The target is the ribosome maturation factor RimM from Acidobacteriota, a protein that assists assembly of the small ribosomal subunit. Its binding site is a largely hydrophobic surface of strands and proline-rich loops, edged by acidic residues. All structures and effects on binding described here are computed rather than measured.

Target sequence: MSRPTRFLAVGRVRKPHGVHGELLVEILTDFPQRLAVGVSVGVGQAEPEQFFTVKSVRLHKGAWLLKLSECTRREQADSFREQYLFLPEQEREALPANYYYEHELAGLRCLLLDGREAGTVQRLEAGPAGAWLVVLQGEREVLVPFVSPIVVRVDLEQGCVLLDPPEGLLFGDAL

Starting minibinder, 70 residues: RSRRERRERLLRQFEEIQERQEERFMELYEEYEERRGRGEDTSGLRERFAQLQIILIILRDIIEGLRRMR

In silico complex, binder last:
Amino acid sequence: MSRPTRFLAVGRVRKPHGVHGELLVEILTDFPQRLAVGVSVGVGQAEPEQFFTVKSVRLHKGAWLLKLSECTRREQADSFREQYLFLPEQEREALPANYYYEHELAGLRCLLLDGREAGTVQRLEAGPAGAWLVVLQGEREVLVPFVSPIVVRVDLEQGCVLLDPPEGLLFGDAL
Amino acid sequence: RSRRERRERLLRQFEEIQERQEERFMELYEEYEERRGRGEDTSGLRERFAQLQIILIILRDIIEGLRRMR
Repeated sequence: MSRPTRFLAVGRVRKPHGVHGELLVEILTDFPQRLAVGVSVGVGQAEPEQFFTVKSVRLHKGAWLLKLSECTRREQADSFREQYLFLPEQEREALPANYYYEHELAGLRCLLLDGREAGTVQRLEAGPAGAWLVVLQGEREVLVPFVSPIVVRVDLEQGCVLLDPPEGLLFGDAL
Repeated sequence: RSRRERRERLLRQFEEIQERQEERFMELYEEYEERRGRGEDTSGLRERFAQLQIILIILRDIIEGLRRMR
């Protein structure tokens, strides 16, 4: 069983807007660009209780005007009043890749949560917007984003990296 | 020249991963909506769905960054 995903409140629904199910949402995050069309967002009081896809979002007087999937009527929008919007914690808030030197990571064993071995770290690579591990599985190289929901822990003392990847990430074509 | 080839290879690899995860996302979303429509428990699917959303956001950022490289 993977560790529970941490969710952060990013907005608070204040009221319906208009008659077509838009919501006026107070922005609570310093990274408002994360709420974009196509993103799934949790809605609830203390934790996400339901998930919806963002159909549209725009800034309106320092707040969001937001339309969620399946929220087409004012009555449905009114049911969200005073609830919070949640997005998952991002990797740069949980696992800063810039704190590791490449030589510290090279050679580490990759382990899944259930104890299976997933390969060996060859190196850490970075692009403009993120970093990833190059993991060798036999002779095949697999790219693993170096982020909290996938990389659970780096244990330099035991020489391993604990991974919780989504299905298909480590084993490209399904077995 | 070899930098450009490496960037293109990385983009293809991440784009393939992204496509597979998008398919998985749609499968989970459909299953979630079906269970919800039947009044069944969705708590286990919700957690898996949330994890996949994080990963898709991360992949989008990585791919966009690579596309902007010179």

The binder initially presents two helices. On helix 1, L10 and F14 rest on target W132 and L143, and I17 meets target L169. On helix 2, I54, I55, I58 and I62 cover a patch that includes target P145, V147, P149 and I150. Each variant is made from the working design, the best so far, and compared with it. Mutations always refer to the binder.

I57M changes a helix 2 residue that has no stable target contact. It is predicted to be neutral and is not kept. The binder shifts, with M57 reaching target Q90 while binder I54 leaves target P149, so the gain and loss may offset each other.

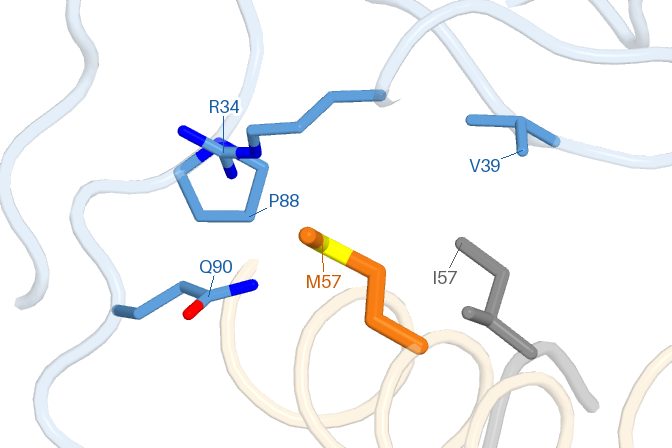
I57M near target V39, P88 and Q90, with the old side chain in gray, the new one in orange and target residues in blue. Throughout, dashed lines are the polar contacts of just the one model drawn; the discussion ignores those that don't recur across predictions.

R46K preserves the positive charge at another helix 2 position lacking a steady partner. Affinity is expected to stay about the same, and arginine remains. The variant cannot be placed reliably on the target, leaving the lysine's contacts unknown.

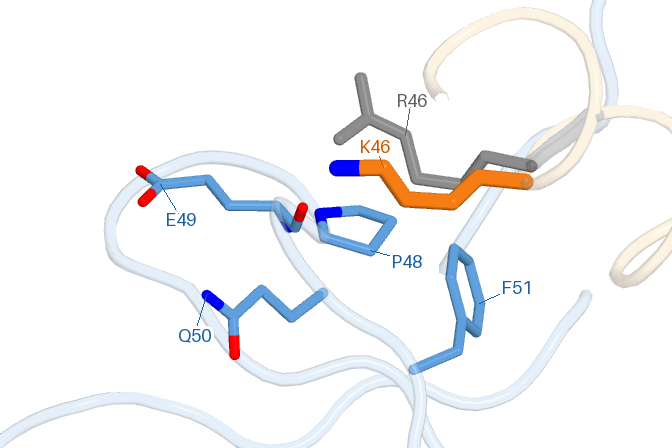
R46K, overlaid on the earlier design's pose, near target P48, E49, Q50 and F51.

R46E reverses the charge of the same unengaged arginine. This too is predicted to be neutral and is set aside. The pose moves, but E46 finds no lasting contact, suggesting that charge here matters little at this stage.

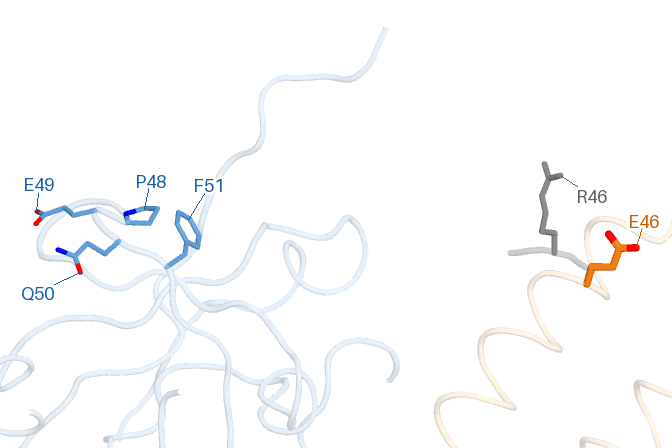
R46E beside target P48, E49, Q50 and F51.

The next variant combines R20H, F49G and A50I. On helix 1, R20 lies against target G168 and hydrogen-bonds to the backbone of target G172, whereas F49 and A50 on helix 2 have no regular partners. Little change in affinity is expected, and the starting design stands. In a shifted pose, H20 touches and hydrogen-bonds to target E167, while binder G49 and I50 stay unengaged. Helix 1 gains contact with target P166, G168 and L169 but loses some around L143 and W132, apparently an even trade.

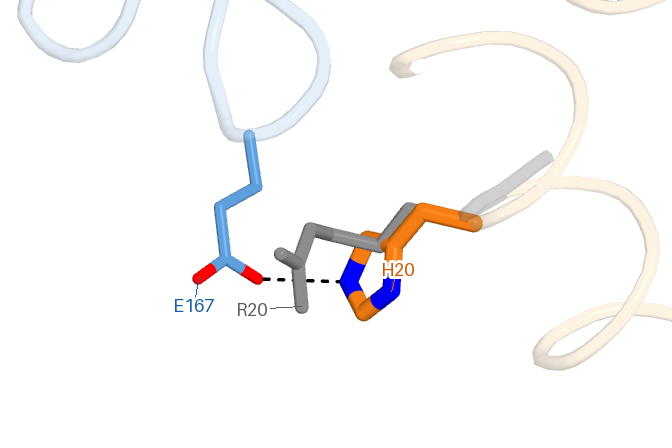
R20H and target E167, with the old binder overlaid on the new pose.

I58M alters the helix 2 residue that sits against target V147. The variant is expected to be a weaker binder and is dropped. No reliable pose emerges, but a compact, branched isoleucine may fit this spot better than a long, flexible methionine.

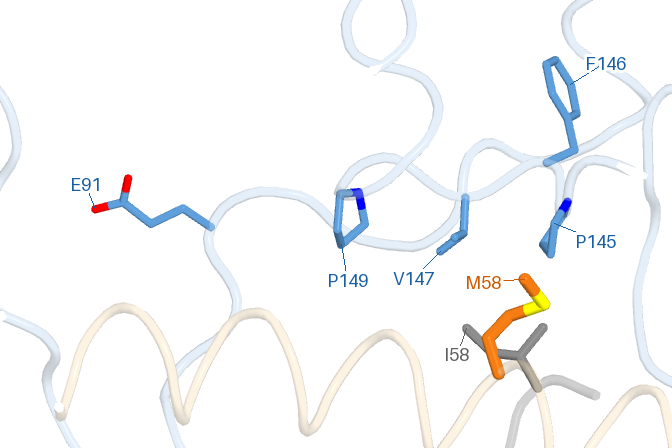
I58M near target P145, F146, V147 and P149.

L52A, I54W and G65L are introduced together on helix 2. I54 contacts target P149, while L52 only grazes target P166, and G65 lies at the fringe of target P128 and A129. The set is predicted to be deleterious and is rejected. Its placement is uncertain. The added bulk at 54 or 65 could crowd the interface, although no single mutation can be blamed.

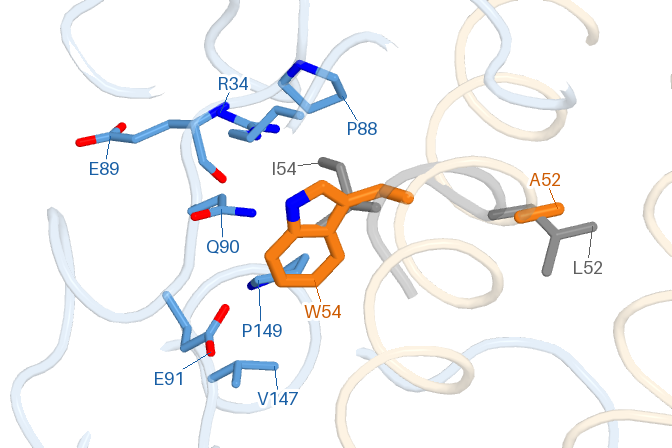
I54W and L52A, overlaid on the earlier design's pose, with target P88, Q90, V147 and P149.

Y29N on helix 1 and Q53M on helix 2 replace residues that make no sustained contact with the target. The pair is expected to enhance affinity and enters the working design. The binder repositions, with N29 hydrogen-bonding to the backbone of target F51 and M53 nestling among target F7, S40, V41, F51 and P88. Binder F25 and Y32 also engage target F51 and E49, respectively. Methionine suits this mostly nonpolar pocket, and reaching a second patch probably explains the gain, though the two mutations' contributions cannot be separated.

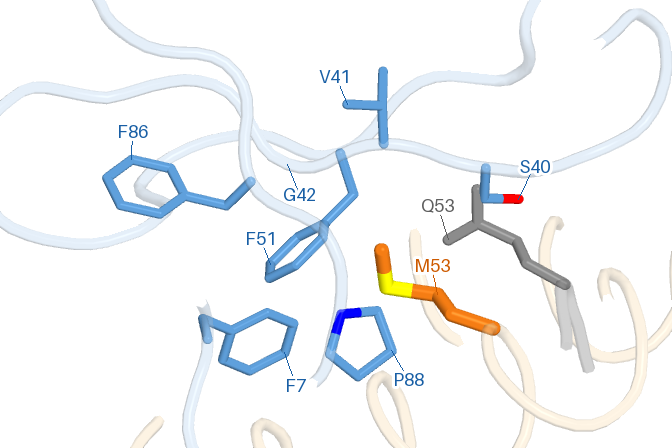
Q53M among target F7, S40, V41, F51 and P88.

E33Q removes the charge from a helix 1 residue that only brushes target Q50. The mutation is predicted to be beneficial and is carried forward. Q33 now lies against target Q50 and hydrogen-bonds to the backbone of target E49, as binder Y32 loses its own bond there. The amide can donate a hydrogen bond and may be better tolerated than a carboxylate beside an acidic stretch of the target.

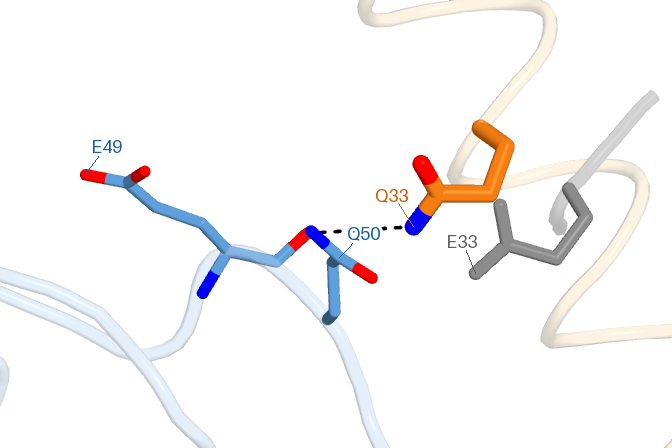
E33Q next to target E49 and Q50.

R6K and R60L come as a pair. R6 on helix 1 forms a salt bridge with target E125, while R60 on helix 2 sits near the like charge of target R92. A much weaker binder is expected, so both arginines stay. Without a dependable pose the cause is unclear, although lysine may reproduce the salt bridge poorly, or leucine may be unsuited to a polar edge.

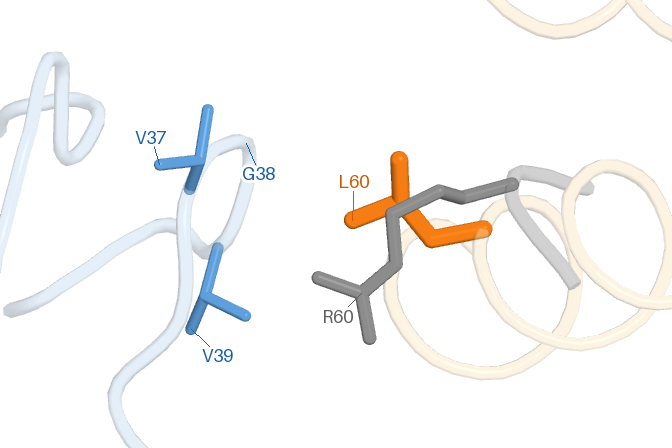
R60L near target V37, G38 and V39.

R46L revisits an arginine that, in the current working design, forms a salt bridge with target E47 and leans on target P48. The mutation is expected to reduce affinity sharply and is discarded. Its contacts cannot be assigned, but leucine cannot supply the charge pairing. The neutral predictions for R46K and R46E precede this salt bridge, which plausibly explains the contrast.

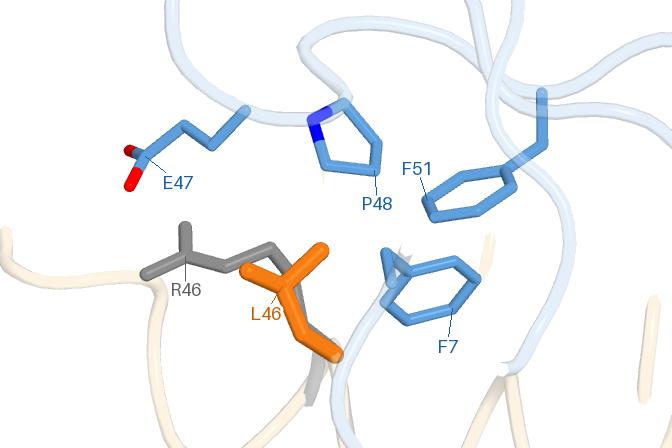
R46L, overlaid on the earlier design's pose, near target F7, E47, P48 and F51.

I62L swaps the helix 2 isoleucine resting on target P145 for its isomer. The change is predicted to be strongly deleterious and is not adopted. No trustworthy pose is available to explain why, but with size and hydrophobicity nearly unchanged, side-chain shape is a likely factor.

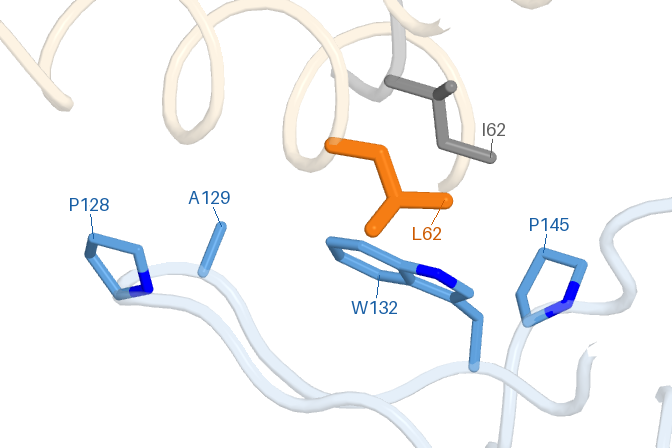
I62L with target P128, A129, W132 and P145.

Q13K lengthens and charges a helix 1 residue in marginal contact with target G168 and L169. This variant is expected to be a stronger binder and becomes the working design. K13 lies along target L169 and hydrogen-bonds to its backbone. Lysine probably suits this loop because its hydrocarbon stem can cover the leucine while its amine reaches a carbonyl.

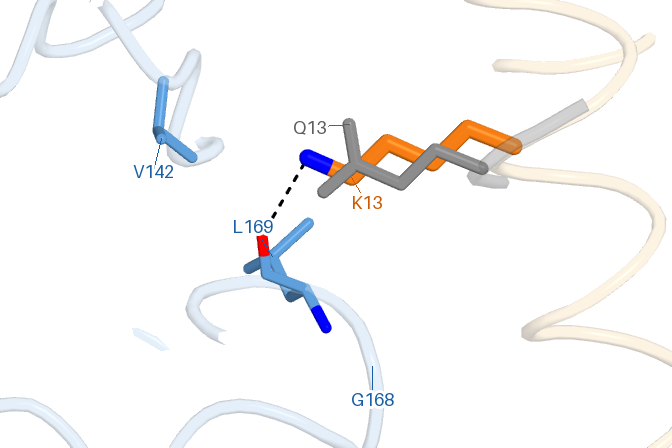
Q13K near target V142, G168 and L169.

E47D, Q51H and I57L all fall on helix 2. Beforehand, binder E47 and Q51 both hydrogen-bond to target T5, and I57 touches target V39. Together they are predicted to be beneficial, and all are retained. D47 only skims target P4 and T5, H51 settles against target P149, and L57 keeps the contact with target V39. Packing of the histidine ring on proline may outweigh the lost hydrogen bonds, but the contacts do not establish which mutation helps.

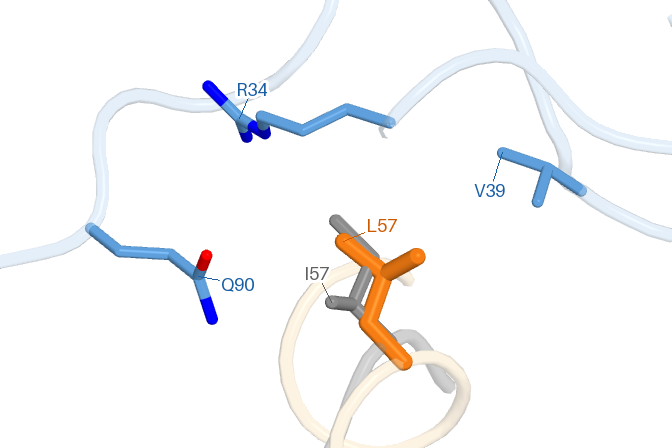
I57L beside target R34, V39 and Q90.

L57M replaces the new leucine lying against target V39. No appreciable change in affinity is expected, and leucine is kept. M57 contacts target R92 instead, while other contacts are exchanged across the interface. As with I57M, the result suggests that this position tolerates different aliphatic side chains.

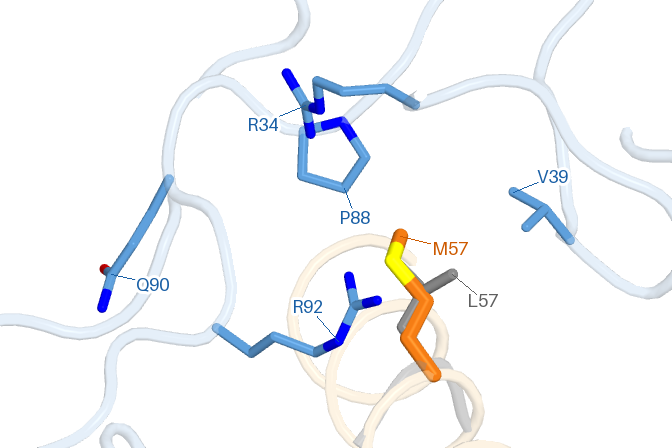
L57M near target V39, Q90 and R92.

F14W, R24A and A50V span both helices. F14 sits among target W132, P145 and L169, R24 scarcely reaches target E167, and A50 fits against target T5 and F7. The combination is expected to reduce affinity greatly and is rejected. The binder adopts a different pose, with W14 on target E47, V50 on target A129 and W132, and A24 unengaged, while binder K13 loses target L169. Larger side chains at 14 or 50 may no longer fit their former sites, though neither is tested alone.

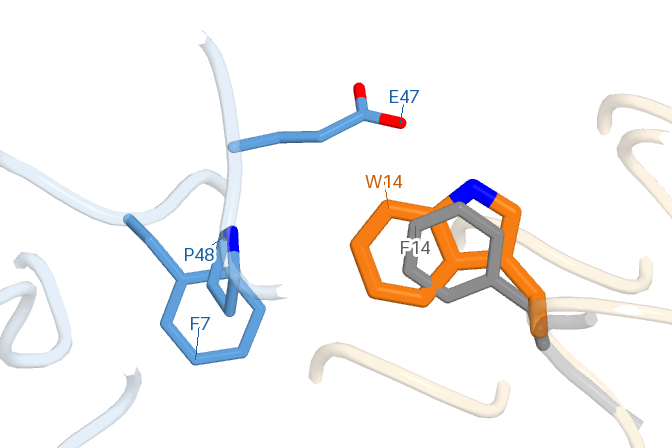
F14W near target F7, E47 and P48, with the old binder overlaid on the new pose.

The best design overall carries Q13K, Y29N, E33Q, E47D, Q51H, Q53M and I57L. Its interface is modelled with confidence, and it is expected to be a much stronger binder than the starting design.

Final sequence: RSRRERRERLLRKFEEIQERQEERFMELNEEYQERRGRGEDTSGLRDRFAHLMIILLILRDIIEGLRRMR

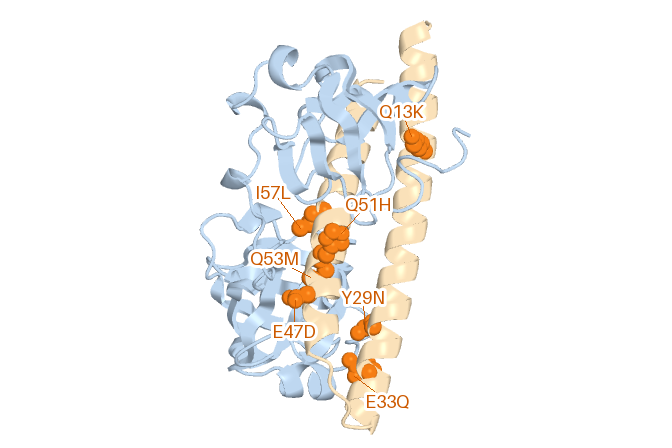
The final complex, with the target in pale blue, the binder in pale orange and side chains that differ from the start as orange spheres.

The predictions favor a binder that spans two hydrophobic patches on RimM. The patch around target W132, P145, V147, P149 and L169 takes a phenylalanine at binder position 14 and isoleucines at 17, 54, 55, 58 and 62, with H51 alongside. The patch around target F7, F51 and P88 takes a methionine at binder position 53, flanked by small A50 and aromatic F25, Y32 and F49. At the rim, the favored design has binder K13 and N29 hydrogen-bonding to the target backbone, a neutral amide at 33, and arginines at 6 and 46 paired with target E125 and E47. Binder position 57 allows some latitude. The predictions argue against reshaping I58 or I62, removing the charge of R46 once it is paired, or replacing R6 and R60 together, and they call for caution with added bulk at positions that are already packed, such as 14, 50 and 54.